# Mutating a minibinder against a DNA repair methyltransferase

The starting design is a 65-residue minibinder, an N-terminal loop followed by three helices, set against methylated-DNA--[protein]-cysteine S-methyltransferase from Pseudomonadota. All structures and binding effects here are computed, not measured.

Target sequence: MILYQFGLSCLALEKVTQAEEMKGKERAMTSAISDPGLPMRGRSVAGSASGGATSKIRFAIRDCSLGKILVAASDKGACFVALGDEPEPLLADLESRFPNARFAKGDADFETLLAEVVRLVEAPASGFDFPLDIQGTAFQRRVWAALQAIPAGATASYAEIAQRIGEPKSVRAVAGAIAANKLAVMIPCHRVLHKDGSLSGFRWGVGRKRAVLEREAGSGGA

Starting design: EDDDFDEYNMNIEEFYKVQYKVLKAIRKKYPNDEDYYDFKRKHQPLLDGEGLSIKKLEKLLKKLQ

Here is the predicted structure of the unmutated complex.
């Protein structure tokens, strides 16, 4: 289902989708028939279309124990997970991160992924095995990979992450990459703390960071 | 000494609150989608959290208002 919101961004996305449908009906059907597990050429070179909407991103917002969660996925996997109190900032953030995407509400196949992400937020130490579509610069991806190496129940400082990626002088840039994380919990930026073990900031609020850390470790438990 | 980036002065949550205000201001000034996304692309490193500079975001916000 195409997201229909009364707003400029949603209206623009809807118009791009309609133009794509009129012109690319055969290409859209071919892409849908292509192997969905292969994130490659099955897609048309639809970037030549005026909207530039070459990827379809499905999303949904649900309530969870930490407020509202927005989960979004491309054909390659989960690409955006955000937490907040209100849906409008979450949608604005999603739109800003994927300016060339066509957004649609999630379908039945998406609901399985959505349920898995919500479960991970509720029990983050349980892990996950669904694919991620991690989009970022080479530097960002190096930092995020280092975060993913931090086990549930463990933490690291920003300086330790900088050292682990071979960039000990780049702590500020590392912190910037950590703050740019688009995948709450799944890329565990919440496991990065101040050197003294106190909580640092968290893109989605320090209270949520504390809650996730407590769920992962007995040290933070209720 | 290595600048052990002043982690406790980094306010990631506040950065993204100001970023949302900037995104709204960009849309108000550039309601046309092409202009909106062109402006955002020019500032994408800052909007993506380069340096987590609330100061730079606030300067951009003032220019948009």
């Amino acid at each position: 289902m195409i997201l229909y919101q009364f707003g400029l961004s949603c209206l623009a996305l809807e118009k791009v989708t309609q133009a794509e449908e009129m012109k690319g009906k055969e290409r859209a059907m071919t892409s849908a028939i292509s192997d969905p597990g292969l994130p490659m050429r099955g897609r048309s070179v639809a970037g030549s279309a005026s909207g530039g909407a070459t990827s379809k991103i499905r999303f949904a917002i649900r309530d969870c124990s930490l407020g509202k969660i927005l989960v979004a996925a491309s054909d390659k996997g989960a690409c955006f997970v955000a937490l907040g109190d209100e849906p409008e900032p979450l949608l604005a953030d999603l739109e800003s991160r994927f300016p060339n995407a066509r957004f649609a509400k999630g379908d039945a196949d998406f609901e399985t992924l959505l349920a898995e992400v919500v479960r991970l937020v509720e029990a983050p130490a349980s892990g996950f095995d669904f694919p991620l579509d991690i989009q970022g610069t080479a530097f960002q991806r190096r930092v995020w990979a280092a975060l993913q190496a931090i086990p549930a129940g463990a933490t690291a400082s920003y300086a330790e992450i900088a050292q682990r990626i071979g960039e000990p002088k780049s702590v500020r840039a590392v912190a910037g990459a950590i703050a740019a994380n688009k995948l709450a919990v799944m890329i565990p930026c919440h496991r990065v703390l101040h050197k003294d073990g106190s909580l640092s900031g968290f893109r989605w609020g320090v209270g949520r960071k504390r809650a996730v850390l407590e769920r992962e470790a007995g040290s933070g438990g209720a | 000494e290595d600048d052990d980036f002043d982690e406790y002065n980094m306010n990631i949550e506040e950065f993204y609150k100001v970023q949302y205000k900037v995104l709204k201001a960009i849309r108000k000034k550039y309601p046309n989608d092409e202009d909106y996304y062109d402006f955002k692309r020019k500032h994408q490193p800052l909007l993506d959290g380069e340096g987590l500079s609330i100061k730079k975001l606030e300067k951009l916000l003032k220019k948009l208002q």

Mutations are always in the binder. Residues numbered above 65 belong to the target, and lower numbers belong to the binder unless marked otherwise.

The binder's opening loop lays Phe5, Glu7, Tyr8 and Met10 across a target patch formed by Tyr158, Val171, Arg172, Ala175 and His194. In helix 1, Ile12 and Tyr16 rest against Ala179 and Arg203, while Tyr20, Leu23 and Arg27 follow the target helix that carries Ala92, Glu95 and Ser96. Helix 2 reaches the end of that same helix, where Asp48 forms a salt bridge with Arg97. Leu52, in the next loop, covers Ala175, Gly176 and Ala179.

Variant 1. Tyr8Asp + Met10Phe + Tyr16Phe leaves the design a far stronger predicted binder. Phe10 keeps methionine's contacts with Tyr158 and Ala175 and adds His194, and the binder's backbone at positions 8 and 10 now hydrogen-bonds to that histidine. Phe16 stays against Ala179 and Arg203 but, lacking a hydroxyl, loses the bond to the Ala179 backbone. A better anchored loop may explain the gain, though the pose shifts and no mutation is isolated. This becomes the running best.

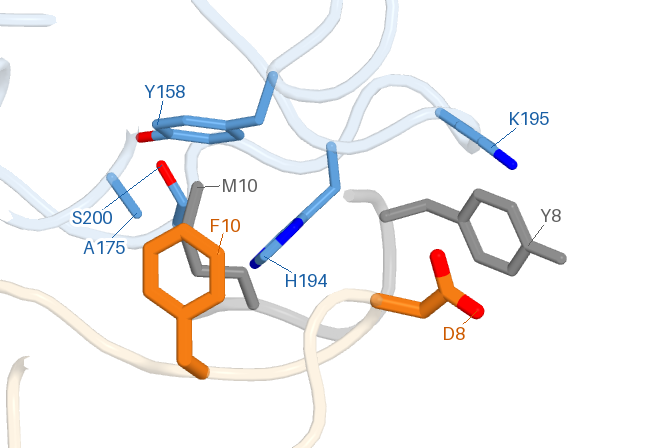
Met10Phe and Tyr8Asp near target Tyr158, Ala175 and His194, with old side chains gray, new ones orange and target residues blue. Dashes in these pictures mark polar contacts in a single prediction; the text counts only contacts that most of the models share.

Variant 2. The predicted outcome for Asp3Glu + Asn32Ser + Asp33Glu + Tyr37Phe, compared with the running best, is a loss. Glu3 keeps aspartate's charge but not its salt bridge with Arg172. In a shifted pose, Phe37 meets Pro99 and Glu33 meets the target's Lys25, apparently too little to compensate.

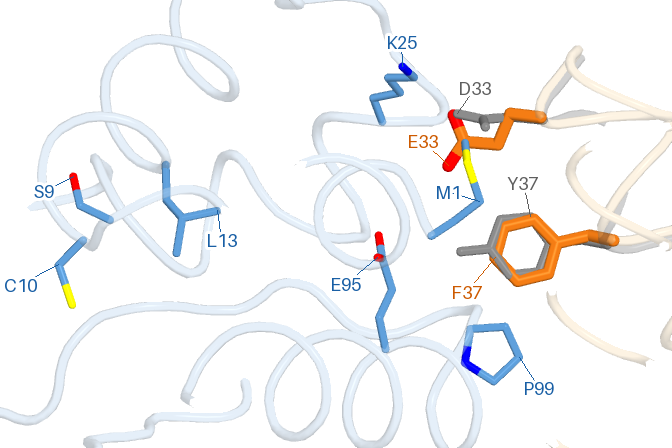
Tyr37Phe and Asp33Glu with target Lys25, Glu95 and Pro99.

Variant 3. Our model suggests that Asp8Thr + Arg27Asn + Pro31Trp + Asp48Ile greatly hinders recognition of the target. The binder can no longer be placed reliably, so its new contacts are unknown. Arg27 and Pro31 have no lasting partners in the running best, which points suspicion at the change beside His194 or at Ile48, which cannot form a salt bridge with Arg97.

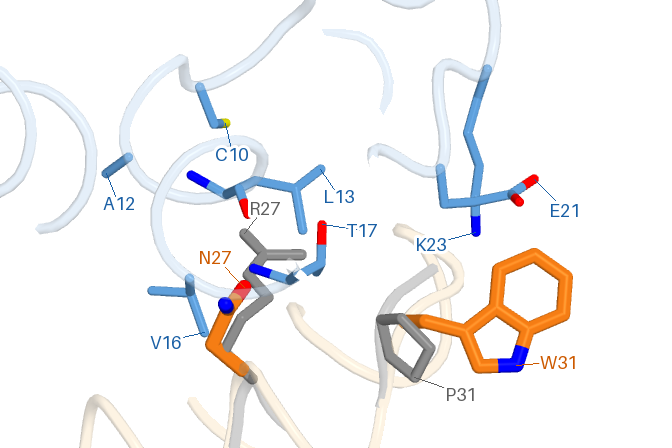
Arg27Asn and Pro31Trp laid onto the earlier design's pose, near target Cys10, Leu13 and Val16.

Variant 4. As for Asp8Pro + Phe16Tyr + Tyr37Phe, the design is predicted to bind far worse, and no dependable pose emerges. Asp8 bonds to His194 through its backbone. Proline restricts the backbone and has no amide hydrogen, so it could disrupt that arrangement, although the other mutations may contribute.

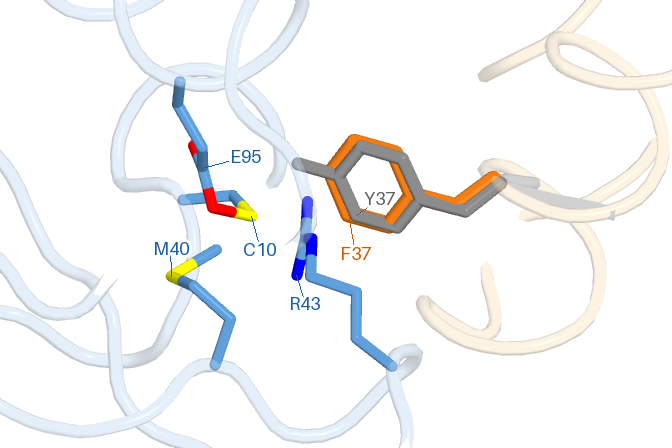
Tyr37Phe laid onto the earlier design's pose, near target Met40, Arg43 and Glu95.

Variant 5. Glu7Ile + Asn9His + Phe10Asn + Arg41Gln makes for a much weaker binder in the model, with an uncertain position on the target. In the running best, Glu7 touches Val171 and Phe10 lies against Tyr158, Ala175 and His194. A small, polar asparagine is plausibly a poor substitute for that ring.

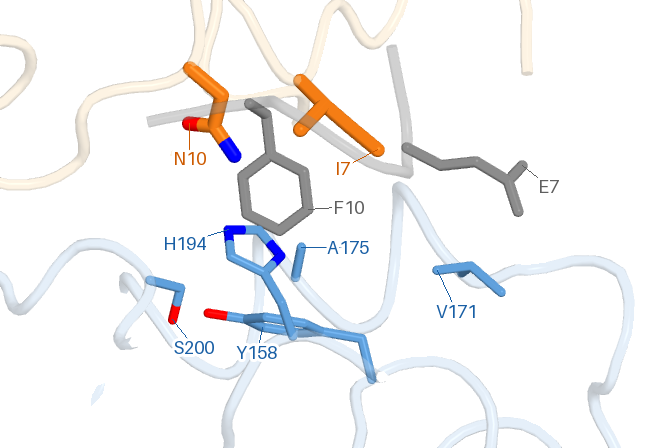
Phe10Asn and Glu7Ile with target Tyr158, Val171, Ala175 and His194.

Variant 6. Against the running best, the computed result for Phe5Tyr + Phe16Gln + Arg27Ala + Asp48Ala is a large loss. There is no trustworthy pose to inspect. Likely costs are the removal of the ring that covers Ala179 and Arg203, and of the charge that pairs with Arg97.

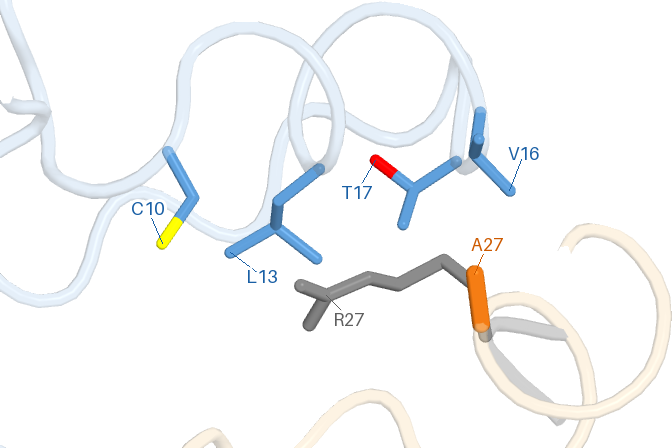
Arg27Ala laid onto the earlier design's pose, near target Cys10, Leu13, Val16 and Thr17.

Variant 7. The model suggests that Phe5Tyr + Tyr37Phe + Leu52Met severely impairs recognition, leaving the binder's placement unresolved. In the running best, Phe5 leans on Arg172, Tyr37 grazes Glu95, and Leu52 covers Ala175, Gly176 and Ala179. The substitutions look conservative, and these contacts do not explain so large a drop.

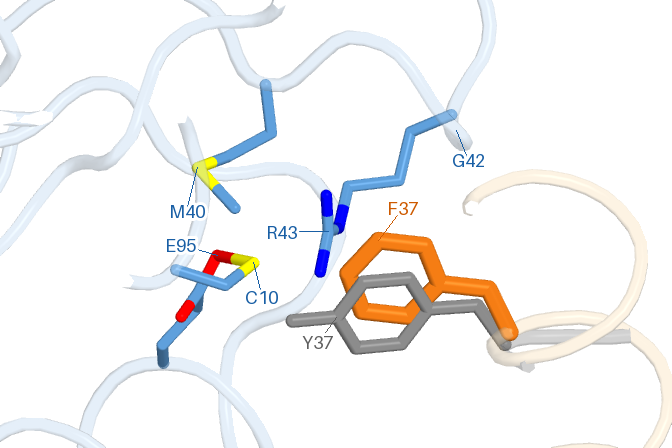
Tyr37Phe laid onto the earlier design's pose, near target Gly42, Arg43 and Glu95.

Variant 8. With Phe5His + Phe16Leu + Arg27Tyr, predicted binding ends up far worse, and the binder adopts a different pose. His5 loses hold of Arg172, Leu16 keeps Arg203 but trades Ala179 for the target's Leu8, and Tyr27 finds the target's Arg41. The phenyl rings at positions 5 and 16 may help hold the earlier orientation.

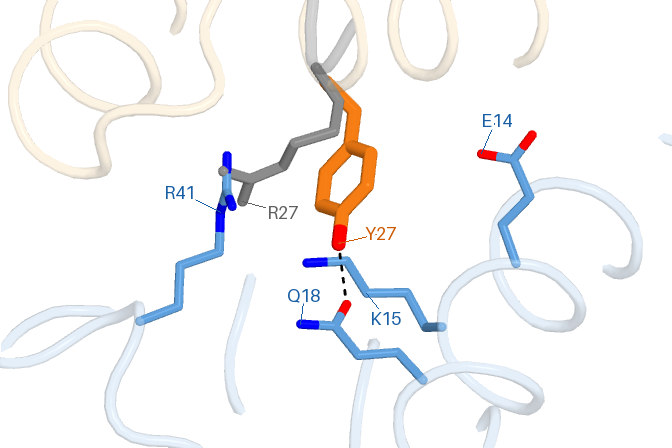
Arg27Tyr near target Glu14, Gln18 and Arg41, with the old binder laid onto the new pose.

Variant 9. Gln19Lys + Lys40Leu yields a far stronger predicted binder. Where Gln19 has no stable partner, Lys19 forms a salt bridge with Asp93 and a hydrogen bond to Ser96, despite the positive Arg97 and Arg203 nearby. Leu40 settles against Ser96, which Lys40 only brushes. As the pose shifts, Arg27 pairs with Glu95, and Arg41 and Gln44 bond to the target backbone at Pro99 and Arg97, respectively. Together, the mutations seem to seat helices 1 and 2 more firmly, and both pass into the running best.

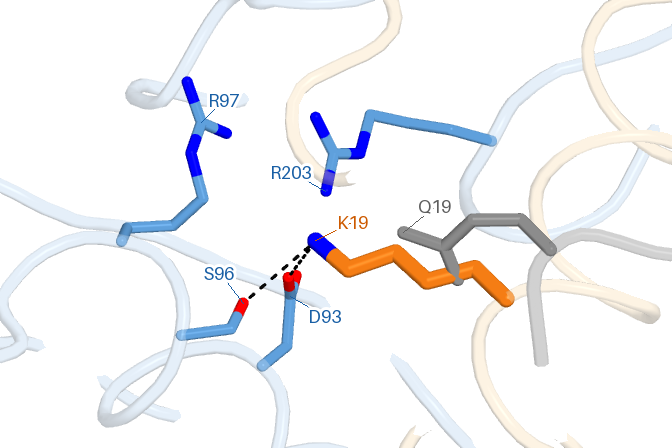
Gln19Lys with target Asp93, Ser96, Arg97 and Arg203.

Variant 10. The modelled outcome for Asp2Gln + Glu7Leu + Arg41Leu + Gly49Ser is a wash. Gln2 gives up a salt bridge with Arg172, Leu7 leaves Val171, and Leu41 touches Pro99 and Asn100 without arginine's hydrogen bonds. New contacts may offset this, including Ser49 against Ala180 and a salt bridge from Glu34 to the target's Arg43. The running best stays as it is.

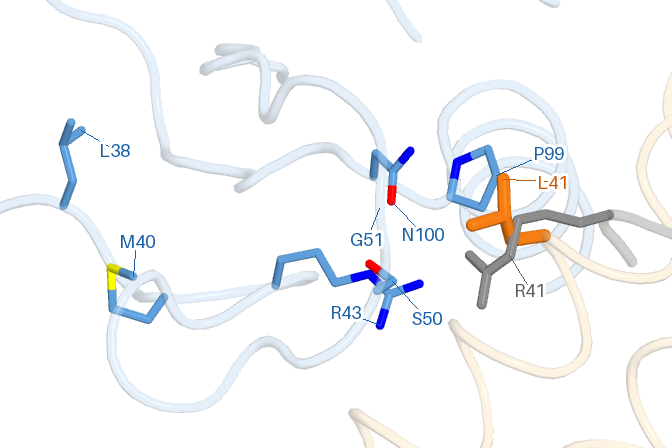
Arg41Leu with target Arg43, Pro99 and Asn100.

Variant 11. Our model indicates that Ile12Val + Glu13Thr + Leu23Met + Asp48Leu hinders recognition. The shorter Val12 exchanges Tyr158 for Phe202, and Thr13 bonds to the backbone of Phe202 instead of Val206. Met23 keeps leucine's partners. Leu48 still touches Arg97 but cannot pair with its charge, one plausible source of the loss.

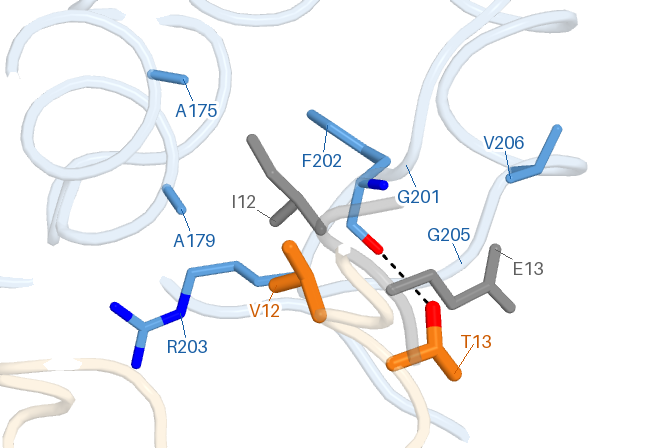
Ile12Val and Glu13Thr with target Ala179, Phe202, Arg203 and Val206.

Variant 12. As for Asp3Asn + Glu7Pro + Asn9Gln + Phe16Tyr, the design is expected to bind better. Position 7 moves from Val171 to Tyr158 and His194, and its proline may stiffen the loop. Tyr16, with its hydroxyl restored, hydrogen-bonds to the Ala179 backbone and to Arg203, while Asn3 and Gln9 only skim the target. Variant 1 may therefore have improved despite losing this tyrosine, though its effect is not isolated. All four mutations enter the running best.

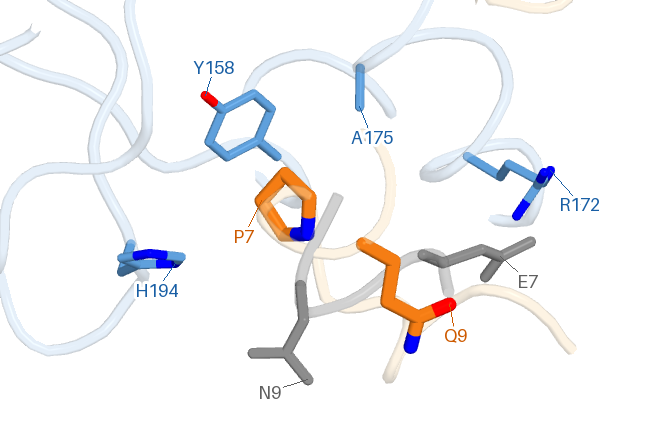
Glu7Pro and Asn9Gln near target Tyr158, Arg172 and His194, with the old binder laid onto the new pose.

Variant 13. Phe10Met + Glu13Asp + Lys19Val + Tyr36Phe leaves a much weaker predicted binder. Met10 keeps Ala175 but loses Arg172 and Gly176, and the shorter Asp13 no longer bonds to the Val206 backbone. Val19 forfeits the links to Asp93 and Ser96, and Phe36 drops the hydrogen bond to Glu95. Each mutation removes something, so the cost may well be shared.

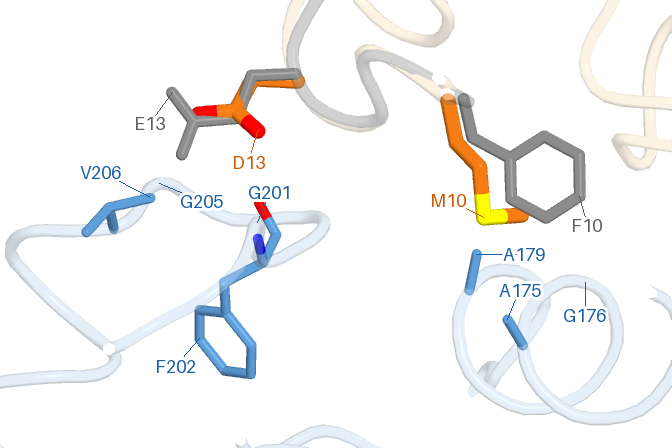
Glu13Asp and Phe10Met with target Ala175, Gly176, Gly205 and Val206.

Variant 14. For Leu23Tyr + Arg27Leu, the predicted outcome against the running best is a heavy loss. The bulkier Tyr23 leaves Ser96 and bonds to Glu95, while Leu27 gives up the salt bridge to that glutamate. Both now touch the target's Phe6, and Leu40 comes away from Glu95 and Ser96. The new contacts appear to come at the expense of the fit along this target helix.

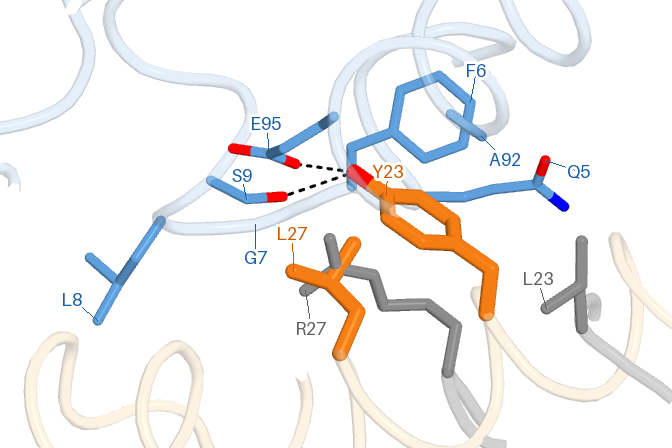
Leu23Tyr and Arg27Leu with target Phe6, Ser9, Ala92 and Glu95.

Variant 15. The model suggests that Glu14Lys + Asp33Glu + Gln44Pro + Lys63Glu weakens recognition. Of the original residues, only Gln44 steadily engages the target, bonding to the Arg97 backbone and resting on Pro99. Proline does neither and may also distort helix 2. That makes it the likeliest cause, although the charge reversals could act at a distance.

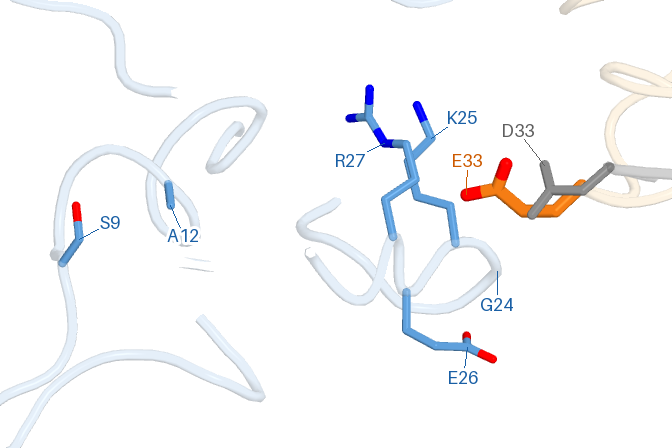
Asp33Glu with target Gly24, Lys25 and Glu26.

Variant 16. With Asn3Ser + Phe5Glu + Tyr37Leu + Arg41Met, the design ends up binding worse in the model. Glu5 touches Tyr158 in place of the Val171, Arg172 and Ala175 patch, and Ser3 makes no lasting contact. Leu37 and Met41 still reach Pro99, but their nonpolar side chains cannot supply the hydrogen bonds to Glu95, Asn100 and the Pro99 backbone. Those losses probably contribute.

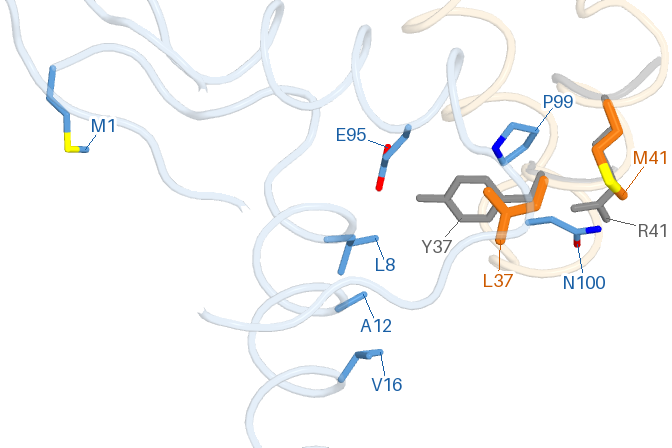
Tyr37Leu and Arg41Met with target Glu95, Pro99 and Asn100.

Variant 17. Glu1Ala + Phe5Leu + Asp6Asn + Lys19Thr gives a weaker predicted binder. Leu5 keeps Ala175 and adds Gly176 but lets go of Val171 and Arg172, while the short, neutral Thr19 holds neither Asp93 nor Ser96. Positions 1 and 6 make glancing contact at most, so the other two mutations are the more likely causes.

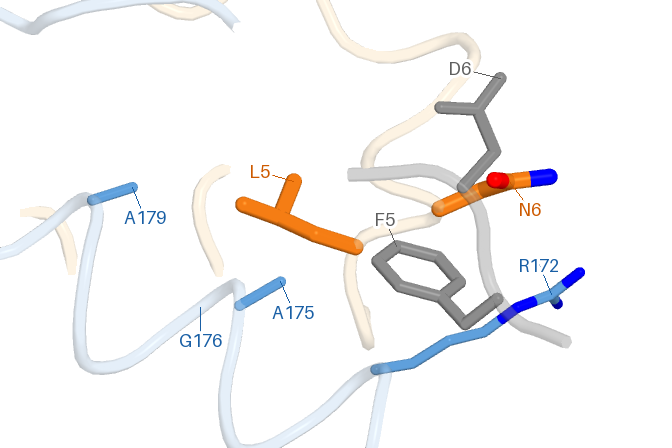
Phe5Leu and Asp6Asn near target Arg172, Ala175 and Gly176, with the old binder laid onto the new pose.

The best design overall is variant 12, which has a confidently modelled interface and is predicted to bind far better than the start. It carries Asp3Asn + Glu7Pro + Tyr8Asp + Asn9Gln + Met10Phe + Gln19Lys + Lys40Leu, with position 16 back to its original tyrosine.

Final design: EDNDFDPDQFNIEEFYKVKYKVLKAIRKKYPNDEDYYDFLRKHQPLLDGEGLSIKKLEKLLKKLQ

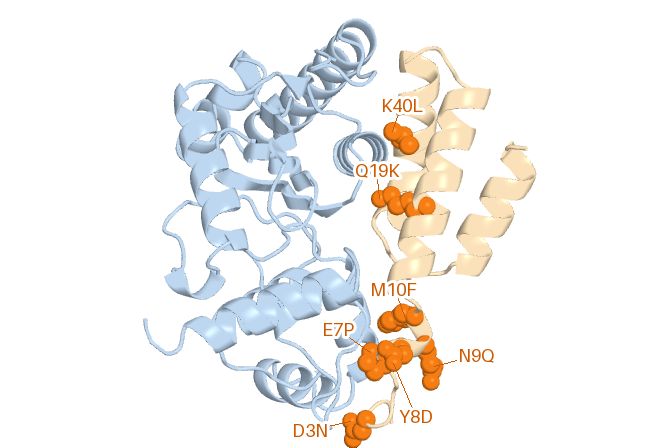
The final complex, with the target pale blue, the binder pale orange and side chains that differ from the start as orange spheres.

So what does this target want? Every variant combines mutations, so preferences at single positions are inferences. In the opening loop, the predictions favor phenylalanine at 5 and 10, spread over the target helix around Arg172 and Ala175, with Pro7 and Asp8 beside His194. Nearby, they favor an aromatic ring at 16, where tyrosine adds hydrogen bonds, and keeping the hydrophobic Ile12 and Leu52 against Ala179 and the long reach of Glu13 to the Val206 backbone.

From Asp93 to Asn100, the predictions favor matched charges and hydrogen bonds: Lys19 for Asp93, Arg27 and the hydroxyls of Tyr36 and Tyr37 for Glu95, Asp48 for Arg97, and Gln44 for the target backbone. Leucines at 23 and 40 supply the packing around Ser96. Arg41 looks more negotiable, since one variant replaces it at no net predicted cost.

The predictions argue against removing the rings at 5, 10 and 16, neutralizing positions 19, 27 or 48, putting a bulky ring at 23, or placing proline at 8 or 44. They also counsel caution over trading a salt bridge for extra packing, since several variants pick up new contacts and are still expected to bind worse.